Biochemist: The target is an SMI1/KNR4 family protein: MTSEPPYADRFLGEFRELEHGNPDGPSLIAAVRSEGHPYEADLVRYLRAGSVLAATGSAVYDFLSPTGEFIDGLHLLTDGEWFWHTDLAHYVERYHVPVDDRFVDHARHRGWIPPQLCDDQLMQIADTLFPGDEA

The starting minibinder is: SRLEEMVEAIKFFLEIRTKKKVEILDAEIIKEREKENVDVFTLRVVLKIGDEVYEYLIVVVFKGGKYYVFPSRDWVKLEN

Predicted complex (target, then binder):
């Protein structure tokens, strides 16, 4: 049978309202909470410490802000097993948006410190996502 | 143009990676393909960091209206 793509279901924050999200994904608006989990500060710190796997030349703005508050440059981050964009930490911190519990458990087991990924590790991940046709 | 947008993204990516100013001297799309409904490009760029010049083959993916620049193994330092 067909194998699943590598890292299937390992992309966080694929909300349907976001251009970099997934049109079939969950609603960001519906995900807003009044308060976060006790681990929220650790989770936010973990998300912000992710390695940049892919960069764009674009900025990303707060979709939920009435004034379109600037968040950061739009980049794809990773800890080697999970992937997310630079704005996810902002939605967790500001709007208490939950993330996949499997990721939370994963980050907790790493003591809330993502691994430092070297260039070779990032290149290997990129090769896995977009293998060349030269073989 | 799309090439100019890719070049700007590549410059930004390389400046993040190297933590140095990067000048793109030349760029050419040498391969274009589709994978899982996104466009995937391979570019040959010639770039300068400090006094050194490099040739780099770099993968760029177009998704959600943005060009994402991924790290690539294929780069070679060029002589002065």
């Amino acid at each position: 049978m067909t194998s699943e793509p590598p890292y299937a279901d390992r992309f966080l924050g694929e909300f349907r309202e976001l251009e970099h999200g997934n049109p079939d994904g969950p609603s960001l608006i519906a995900a807003v909470r009044s308060e976060g989990h006790p681990y929220e500060a650790d989770l936010v710190r973990y998300l912000r410490a992710g390695s940049v796997l892919a960069a764009t030349g674009s900025a990303v703005y707060d979709f939920l802000s009435p004034t379109g508050e600037f968040i950061d440059g739009l980049h794809l981050l990773t800890d080697g097993e999970w992937f997310w964009h630079t704005d996810l930490a902002h939605y967790v911190e500001r709007y208490h948006v939950p993330v996949d519990d499997r990721f939370v458990d994963h980050a907790r087991h790493r003591g809330w410190i993502p691994p430092q990924l070297c260039d070779d590790q990032l290149m290997q991940i990129a090769d896995t996502l977009f293998p060349g046709d030269e073989a | 143009s799309r090439l100019e947008e890719m070049v700007e993204a590549i410059k930004f990516f390389l400046e993040i990676r190297t933590k140095k100013k990067v000048e793109i001297l030349d760029a050419e799309i040498i391969k274009e393909r589709e994978k899982e409904n996104v466009d995937v490009f391979t570019l040959r760029v010639v770039l300068k960091i400090g006094d050194e010049v490099y040739e780099y083959l770099i993968v760029v993916v177009f998704k959600g209206g943005k060009y994402y620049v991924f790290p690539s193994r294929d780069w070679v330092k060029l002589e002065n």

Structural biologist: Every structure and binding outcome here is computed, not measured.

Biochemist: What happens to binding when the binder carries Phe13Trp, in its first helix?

Structural biologist: It probably deteriorates. Either ring rests against target Ala55, but binder Arg17 loses its hydrogen bond to the target's Val52 backbone, and binder Tyr68 leaves target Leu76. The larger ring may disturb the fit.

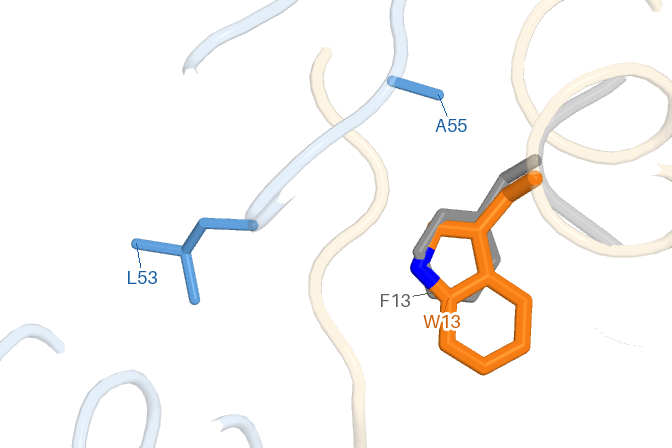
Binder Phe13Trp near target Leu53 and Ala55, with the old side chain gray, the new one orange and target residues blue. Each close-up shows one of several predicted models, with close polar atoms joined by dashes; the discussion ignores those that don't recur across predictions.

Biochemist: Does Phe13Ile help or harm?

Structural biologist: Neither, by prediction. Isoleucine keeps target Ala55 and adds Thr56, while binder Phe12 shifts from target His75 to Gly57. The Arg17 hydrogen bond goes again, so its loss alone hardly explains the tryptophan result. We keep the starting design.

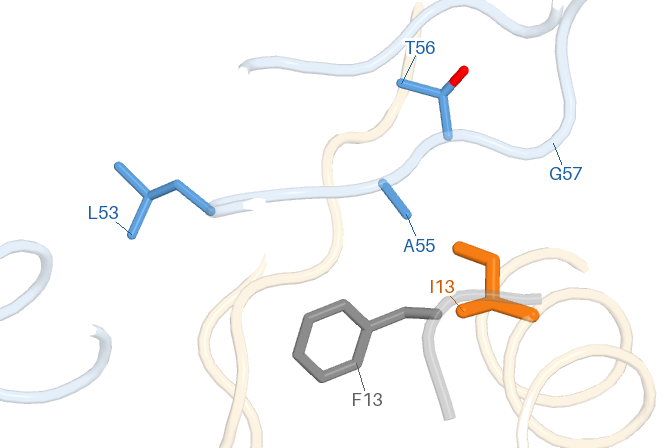
Phe13Ile near target Leu53, Ala55, Thr56 and Gly57.

Biochemist: Would a variant with Phe13Met, Arg17Glu and Arg73Gln bind better or worse?

Structural biologist: Worse, the prediction says. Methionine touches target Ala54 and Ala55, but Glu17 finds no stable partner, and Gln73 keeps target Met123 while losing the salt bridge to Asp127. Removing positive charge near an acidic helix may hurt, though no mutation is isolated.

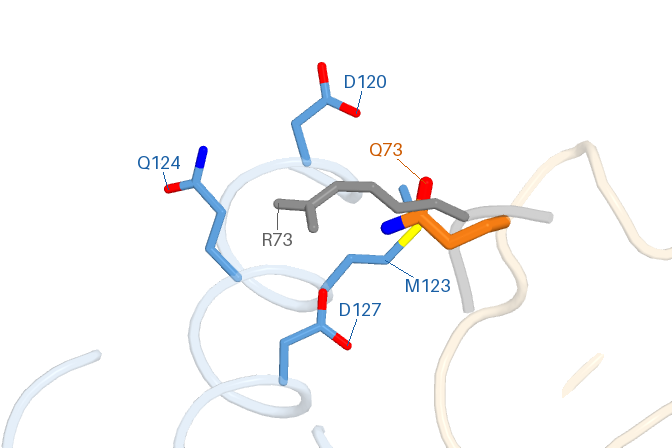
Arg73Gln near target Asp120, Met123, Gln124 and Asp127.

Biochemist: Is binding tighter or looser with Lys31Tyr, Val69Asp and Pro71Leu?

Structural biologist: Predicted to be far looser, with no reliable placement on the target. Originally, Lys31 pairs with target Asp133, Val69 bonds backbone to backbone with target Ala55, and Pro71 nestles among target Leu53, Leu122, Met123 and Ala126. Aspartate generally suits strands poorly, but any of these mutations could be responsible.

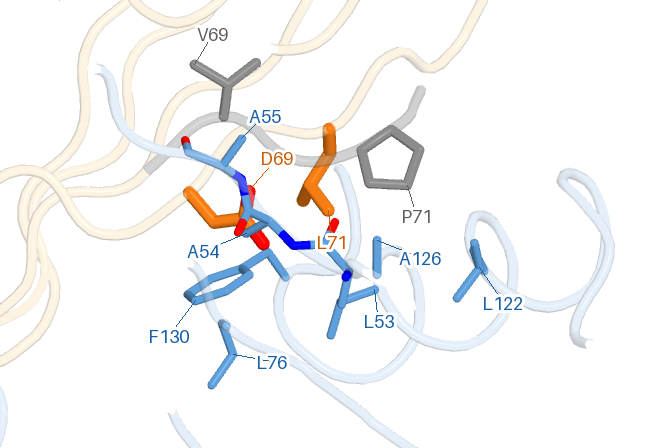
Pro71Leu and Val69Asp laid onto the earlier design's pose, near target Leu53, Ala55, Leu122 and Phe130.

Biochemist: Would Lys31Arg, in the first strand, be an upgrade?

Structural biologist: More of a wash, computationally. Arginine preserves the salt bridge to target Asp133, though with less close packing, so either positive side chain seems adequate. Lysine stays.

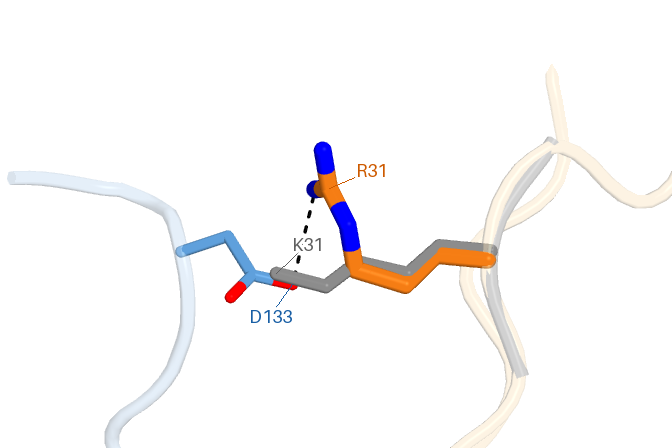
Lys31Arg beside target Asp133.

Biochemist: Does Ile16Phe, in the first helix, raise, lower or preserve binding?

Structural biologist: It raises predicted binding. Isoleucine only grazes target Ala55 and His75, whereas phenylalanine reaches Val52, plausibly filling spare hydrophobic space. Binder Phe12 gains target Thr56 and Gly57, and binder Tyr68 gains target Leu74, although Arg73 loses its salt bridge. This becomes the working design.

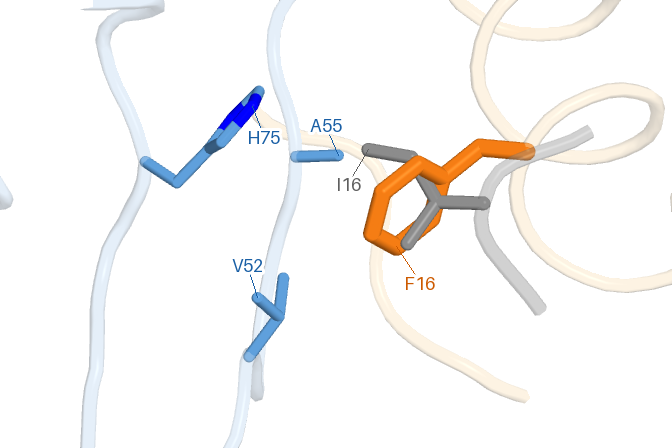
Ile16Phe near target Val52, Ala55 and His75.

Biochemist: What does the neighboring Arg17Gln do to binding?

Structural biologist: It probably deteriorates sharply. In the working design, Arg17 forms a salt bridge with target Asp119. Neutral glutamine holds nothing consistently, and binder Phe12 and Phe16 also lose contacts, suggesting the charge pair steadies this version of the helix against the target.

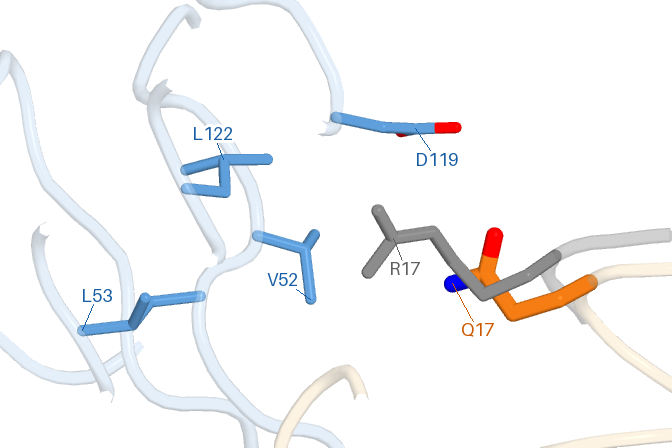
Arg17Gln near target Val52, Leu53, Asp119 and Leu122.

Biochemist: Do Phe16Arg, Val40Leu and Pro71Gln together help or harm?

Structural biologist: They harm predicted binding greatly. Arg16 only skims target Val52, Leu40 loses valine's contact with target Phe130, and Gln71 retains just Met123 from proline's pocket. Polar side chains likely suit these greasy surfaces poorly, though the blame cannot be divided.

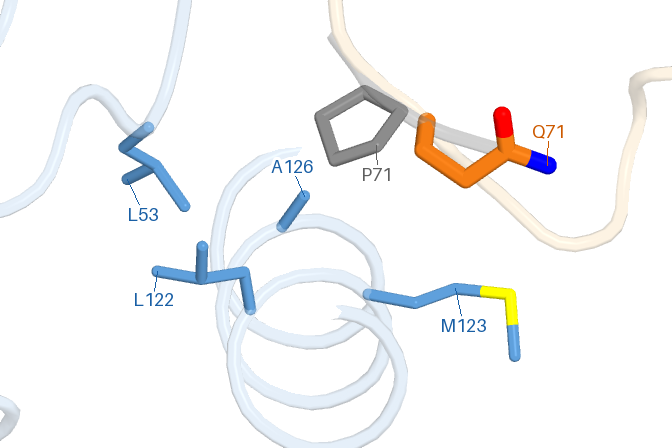
Pro71Gln near target Leu53, Leu122, Met123 and Ala126.

Biochemist: Should I expect better or worse from Lys66Phe, in the fourth strand?

Structural biologist: Expect worse binding. The ring keeps target Ser58 and Leu74 and lies against Glu19 and His20, but gives up lysine's salt bridge to Glu19. Here the extra packing apparently fails to compensate.

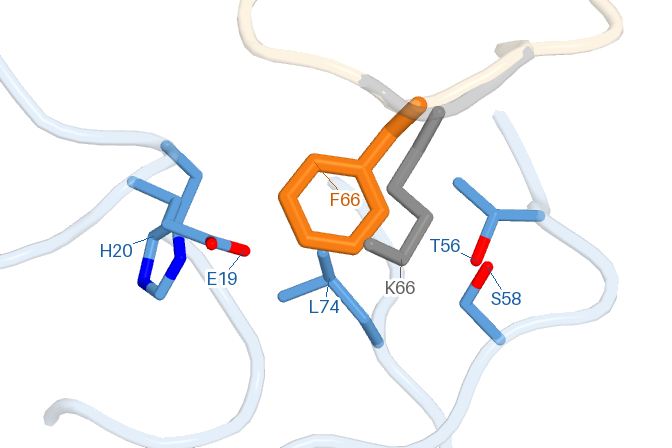
Lys66Phe near target Glu19, His20, Ser58 and Leu74.

Biochemist: Are we tighter or looser with Val59Glu, Tyr68Arg and Phe70Leu?

Structural biologist: Much looser by prediction, and no credible complex emerges. In the working design, Tyr68 hydrogen-bonds to target His85 and covers Ala54, Thr56, Leu74 and Leu76, while Phe70 sits among target Leu53, Ala54, Leu76, Ala126 and Phe130. Losing both rings may dismantle the interface's center, but Glu59 also introduces charge near that Phe130.

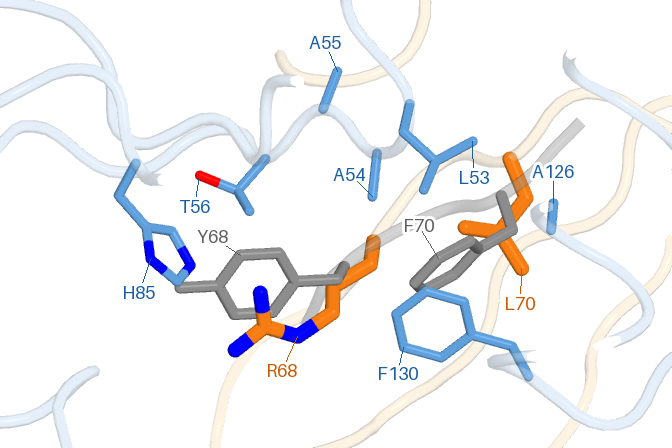
Tyr68Arg and Phe70Leu near target Leu53, Ala54, His85 and Phe130.

Biochemist: Suppose we swap in Phe12Ile, Tyr67Asp and Arg73Leu. An upgrade?

Structural biologist: No, a large predicted downgrade. Ile12 loses the ring's contacts with target Ala55, Thr56, Gly57 and His75, and Leu73 scarcely reaches target Met123. Residue 67 only brushes the target either way, though aspartate might weaken the binder's strand. The causes remain entangled.

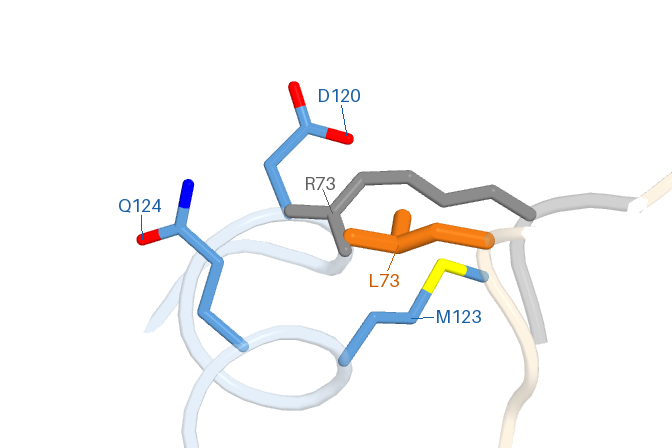
Arg73Leu near target Asp120, Met123 and Gln124.

Biochemist: Does Lys63Glu, in the third strand, raise, lower or preserve binding?

Structural biologist: It lowers it in the model. Lysine forms a salt bridge with target Glu14, and reversing the charge removes that attraction. Binder Arg73 regains target Asp127, apparently without making up the difference.

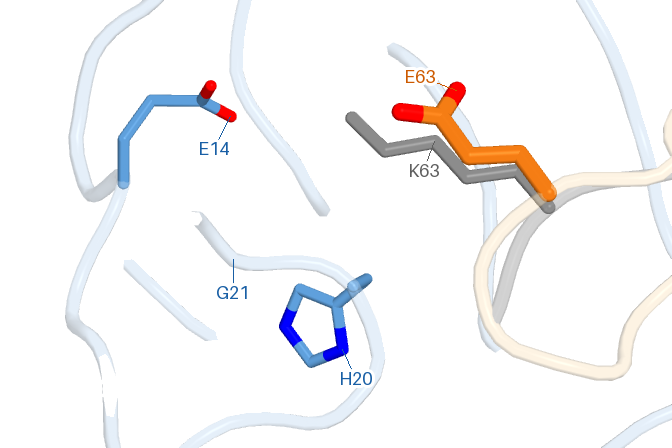
Lys63Glu near target Glu14, His20 and Gly21.

Biochemist: What happens with Gly64Arg, in the adjoining loop?

Structural biologist: Binding probably deteriorates. Glycine hardly meets target Glu19, while arginine reaches Gly21 and Pro23 and hydrogen-bonds to the Gly21 backbone. However, binder Lys63 loses its salt bridge and binder Tyr68 leaves target Leu74, so the new contacts may displace useful ones.

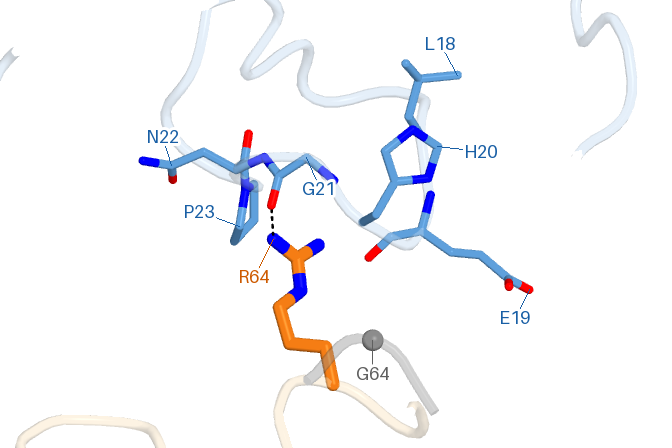
Gly64Arg near target Glu19, Gly21, Asn22 and Pro23.

Biochemist: Does Glu36Leu, in another loop, help or harm?

Structural biologist: Neither, really, as predicted. Leucine keeps target Pro5 and adds Phe130, but that hydrophobic contact brings no clear benefit. The working design still carries only Ile16Phe.

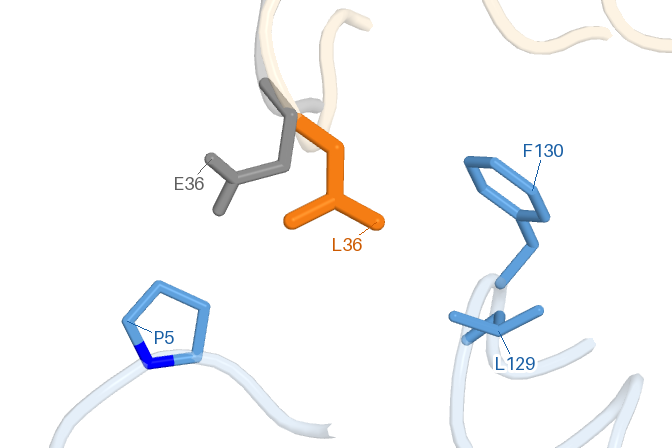
Glu36Leu near target Pro5, Leu129 and Phe130.

Biochemist: If I order Phe12Val, Lys48Arg and Val69Ala together, should binding be better or worse?

Structural biologist: Better, by prediction. Val12 keeps only target Ala55, but binder Phe16 now spreads onto target Ala55 and His75, and binder Ala9 meets target Thr56. Ala69 retains the backbone bond to target Ala55, and residue 48 has no lasting contact either way. Smaller side chains may let the helix settle, though none earns individual credit. All three join the working design.

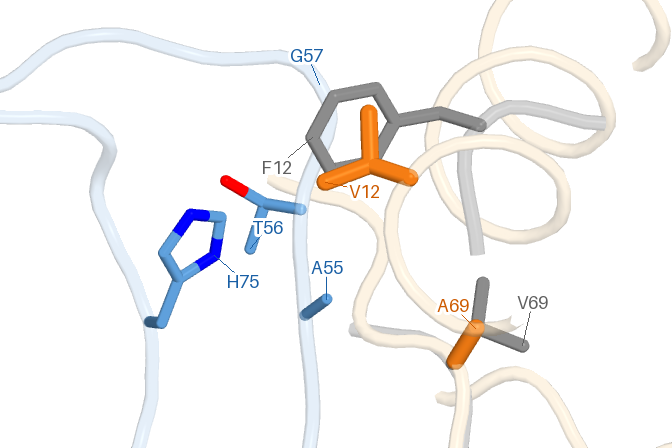
Phe12Val and Val69Ala near target Ala55, Thr56, Gly57 and His75.

Biochemist: Relative to this working design, is Lys63Glu tighter or looser?

Structural biologist: Neither; predicted affinity is about level. Lys63 now merely brushes target Gly21, and glutamate makes no stable contact. With no bridge to target Glu14 left to break, the reversal presumably costs little. Binder Lys31 also loses its salt bridge without evident penalty.

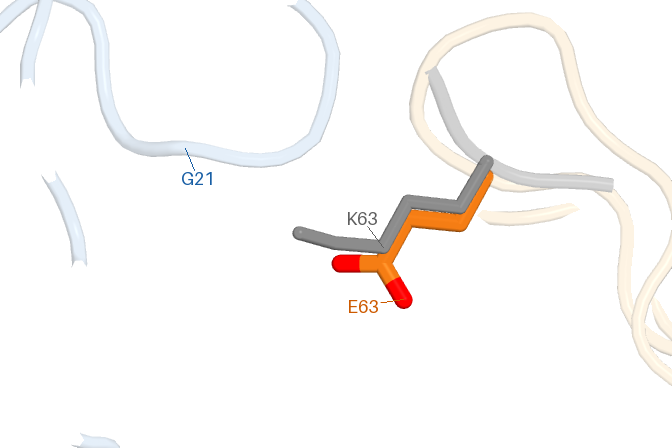
Lys63Glu near target Gly21.

Biochemist: Would Arg17Gln, Lys63Glu and Asp74Pro be an upgrade?

Structural biologist: No, a predicted wash, so none is kept. Gln17 loses the salt bridge but this time stays against target Asp119, while residues 63 and 74 hold nothing steadily. Perhaps the repacked helix depends less on arginine, although the accompanying mutations could mask a cost.

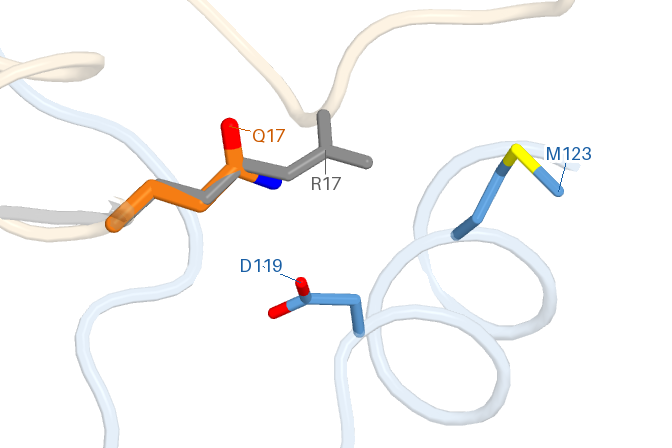
Arg17Gln near target Asp119 and Met123.

Biochemist: Do Ala9Ile, Phe13Tyr and Lys31Glu raise, lower or preserve binding?

Structural biologist: They lower predicted binding substantially. Ile9 and Tyr13 still touch target Thr56 and Ala55 respectively, but binder Val12 and Phe16 lose contacts, and Glu31 puts negative charge beside target Asp133. Crowding and repulsion are both plausible.

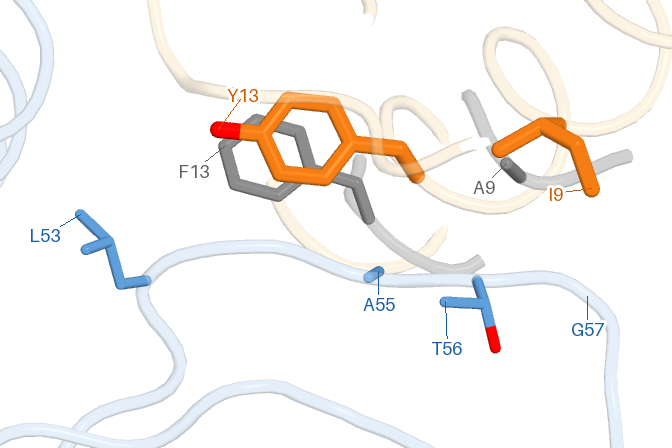
Ala9Ile and Phe13Tyr near target Leu53, Ala55, Thr56 and Gly57.

Biochemist: What happens when the binder carries Lys63Glu, Gly64Arg and Lys66Phe?

Structural biologist: Binding probably stays level. Glu63 has no partner, and Phe66 again trades the bridge to target Glu19 for packing. Arg64, however, now pairs with target Glu14 while bonding to the Gly21 backbone, which may compensate. Each was unfavorable alone in the earlier working design, so context seems to matter. We keep none.

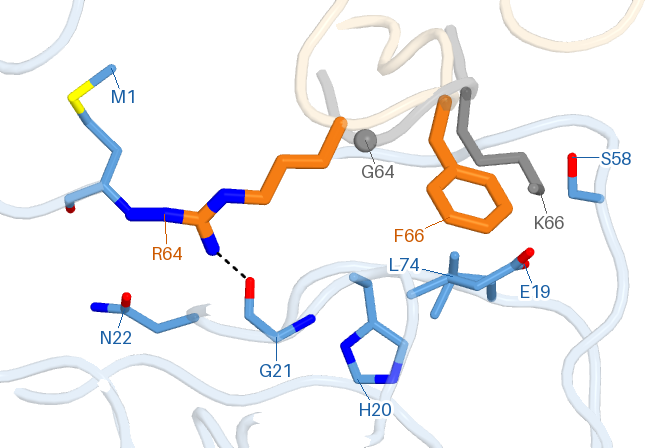
Lys66Phe and Gly64Arg near target Glu19, His20, Gly21 and Leu74.

Biochemist: Which design is best overall?

Structural biologist: The one with Phe12Val, Ile16Phe, Lys48Arg and Val69Ala, which has a confidently modelled interface and is predicted to bind better than the start: SRLEEMVEAIKVFLEFRTKKKVEILDAEIIKEREKENVDVFTLRVVLRIGDEVYEYLIVVVFKGGKYYAFPSRDWVKLEN

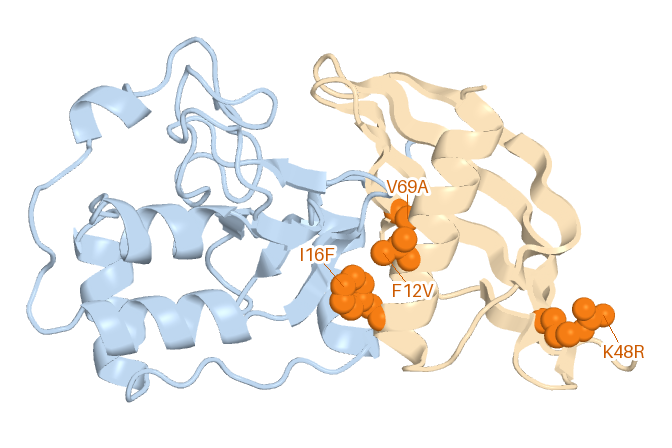
The final complex, with the target pale blue, the binder pale orange and side chains that differ from the start as orange spheres.

Biochemist: What does this target want from a binder?

Structural biologist: The predictions favor a strand bonded through position 69's backbone to target Ala55, flanked by Tyr68 reaching target His85 and Phe70 against target Leu53, Leu76 and Phe130. Compact Pro71 fits beside target Leu122 and Met123, and binder Val40 and Val61 cover target Phe130. These core residues change only in combinations, so their individual importance is inferred.

On the helix, the predictions favor phenylalanine at 16, phenylalanine or isoleucine at 13, and valine at 12 in company with Ala69 and Arg48. Around the edge, they favor positive side chains: binder Arg17, Lys31, Lys66 and Arg73 face target Asp119, Asp133, Glu19 and Asp127 respectively, though the value of these pairs varies with context.

They argue against tryptophan at 13, polar replacements in the hydrophobic center, and negative charge facing the target's acidic residues. Extra contacts at the rim bring no predicted gain, especially when they cost an existing salt bridge.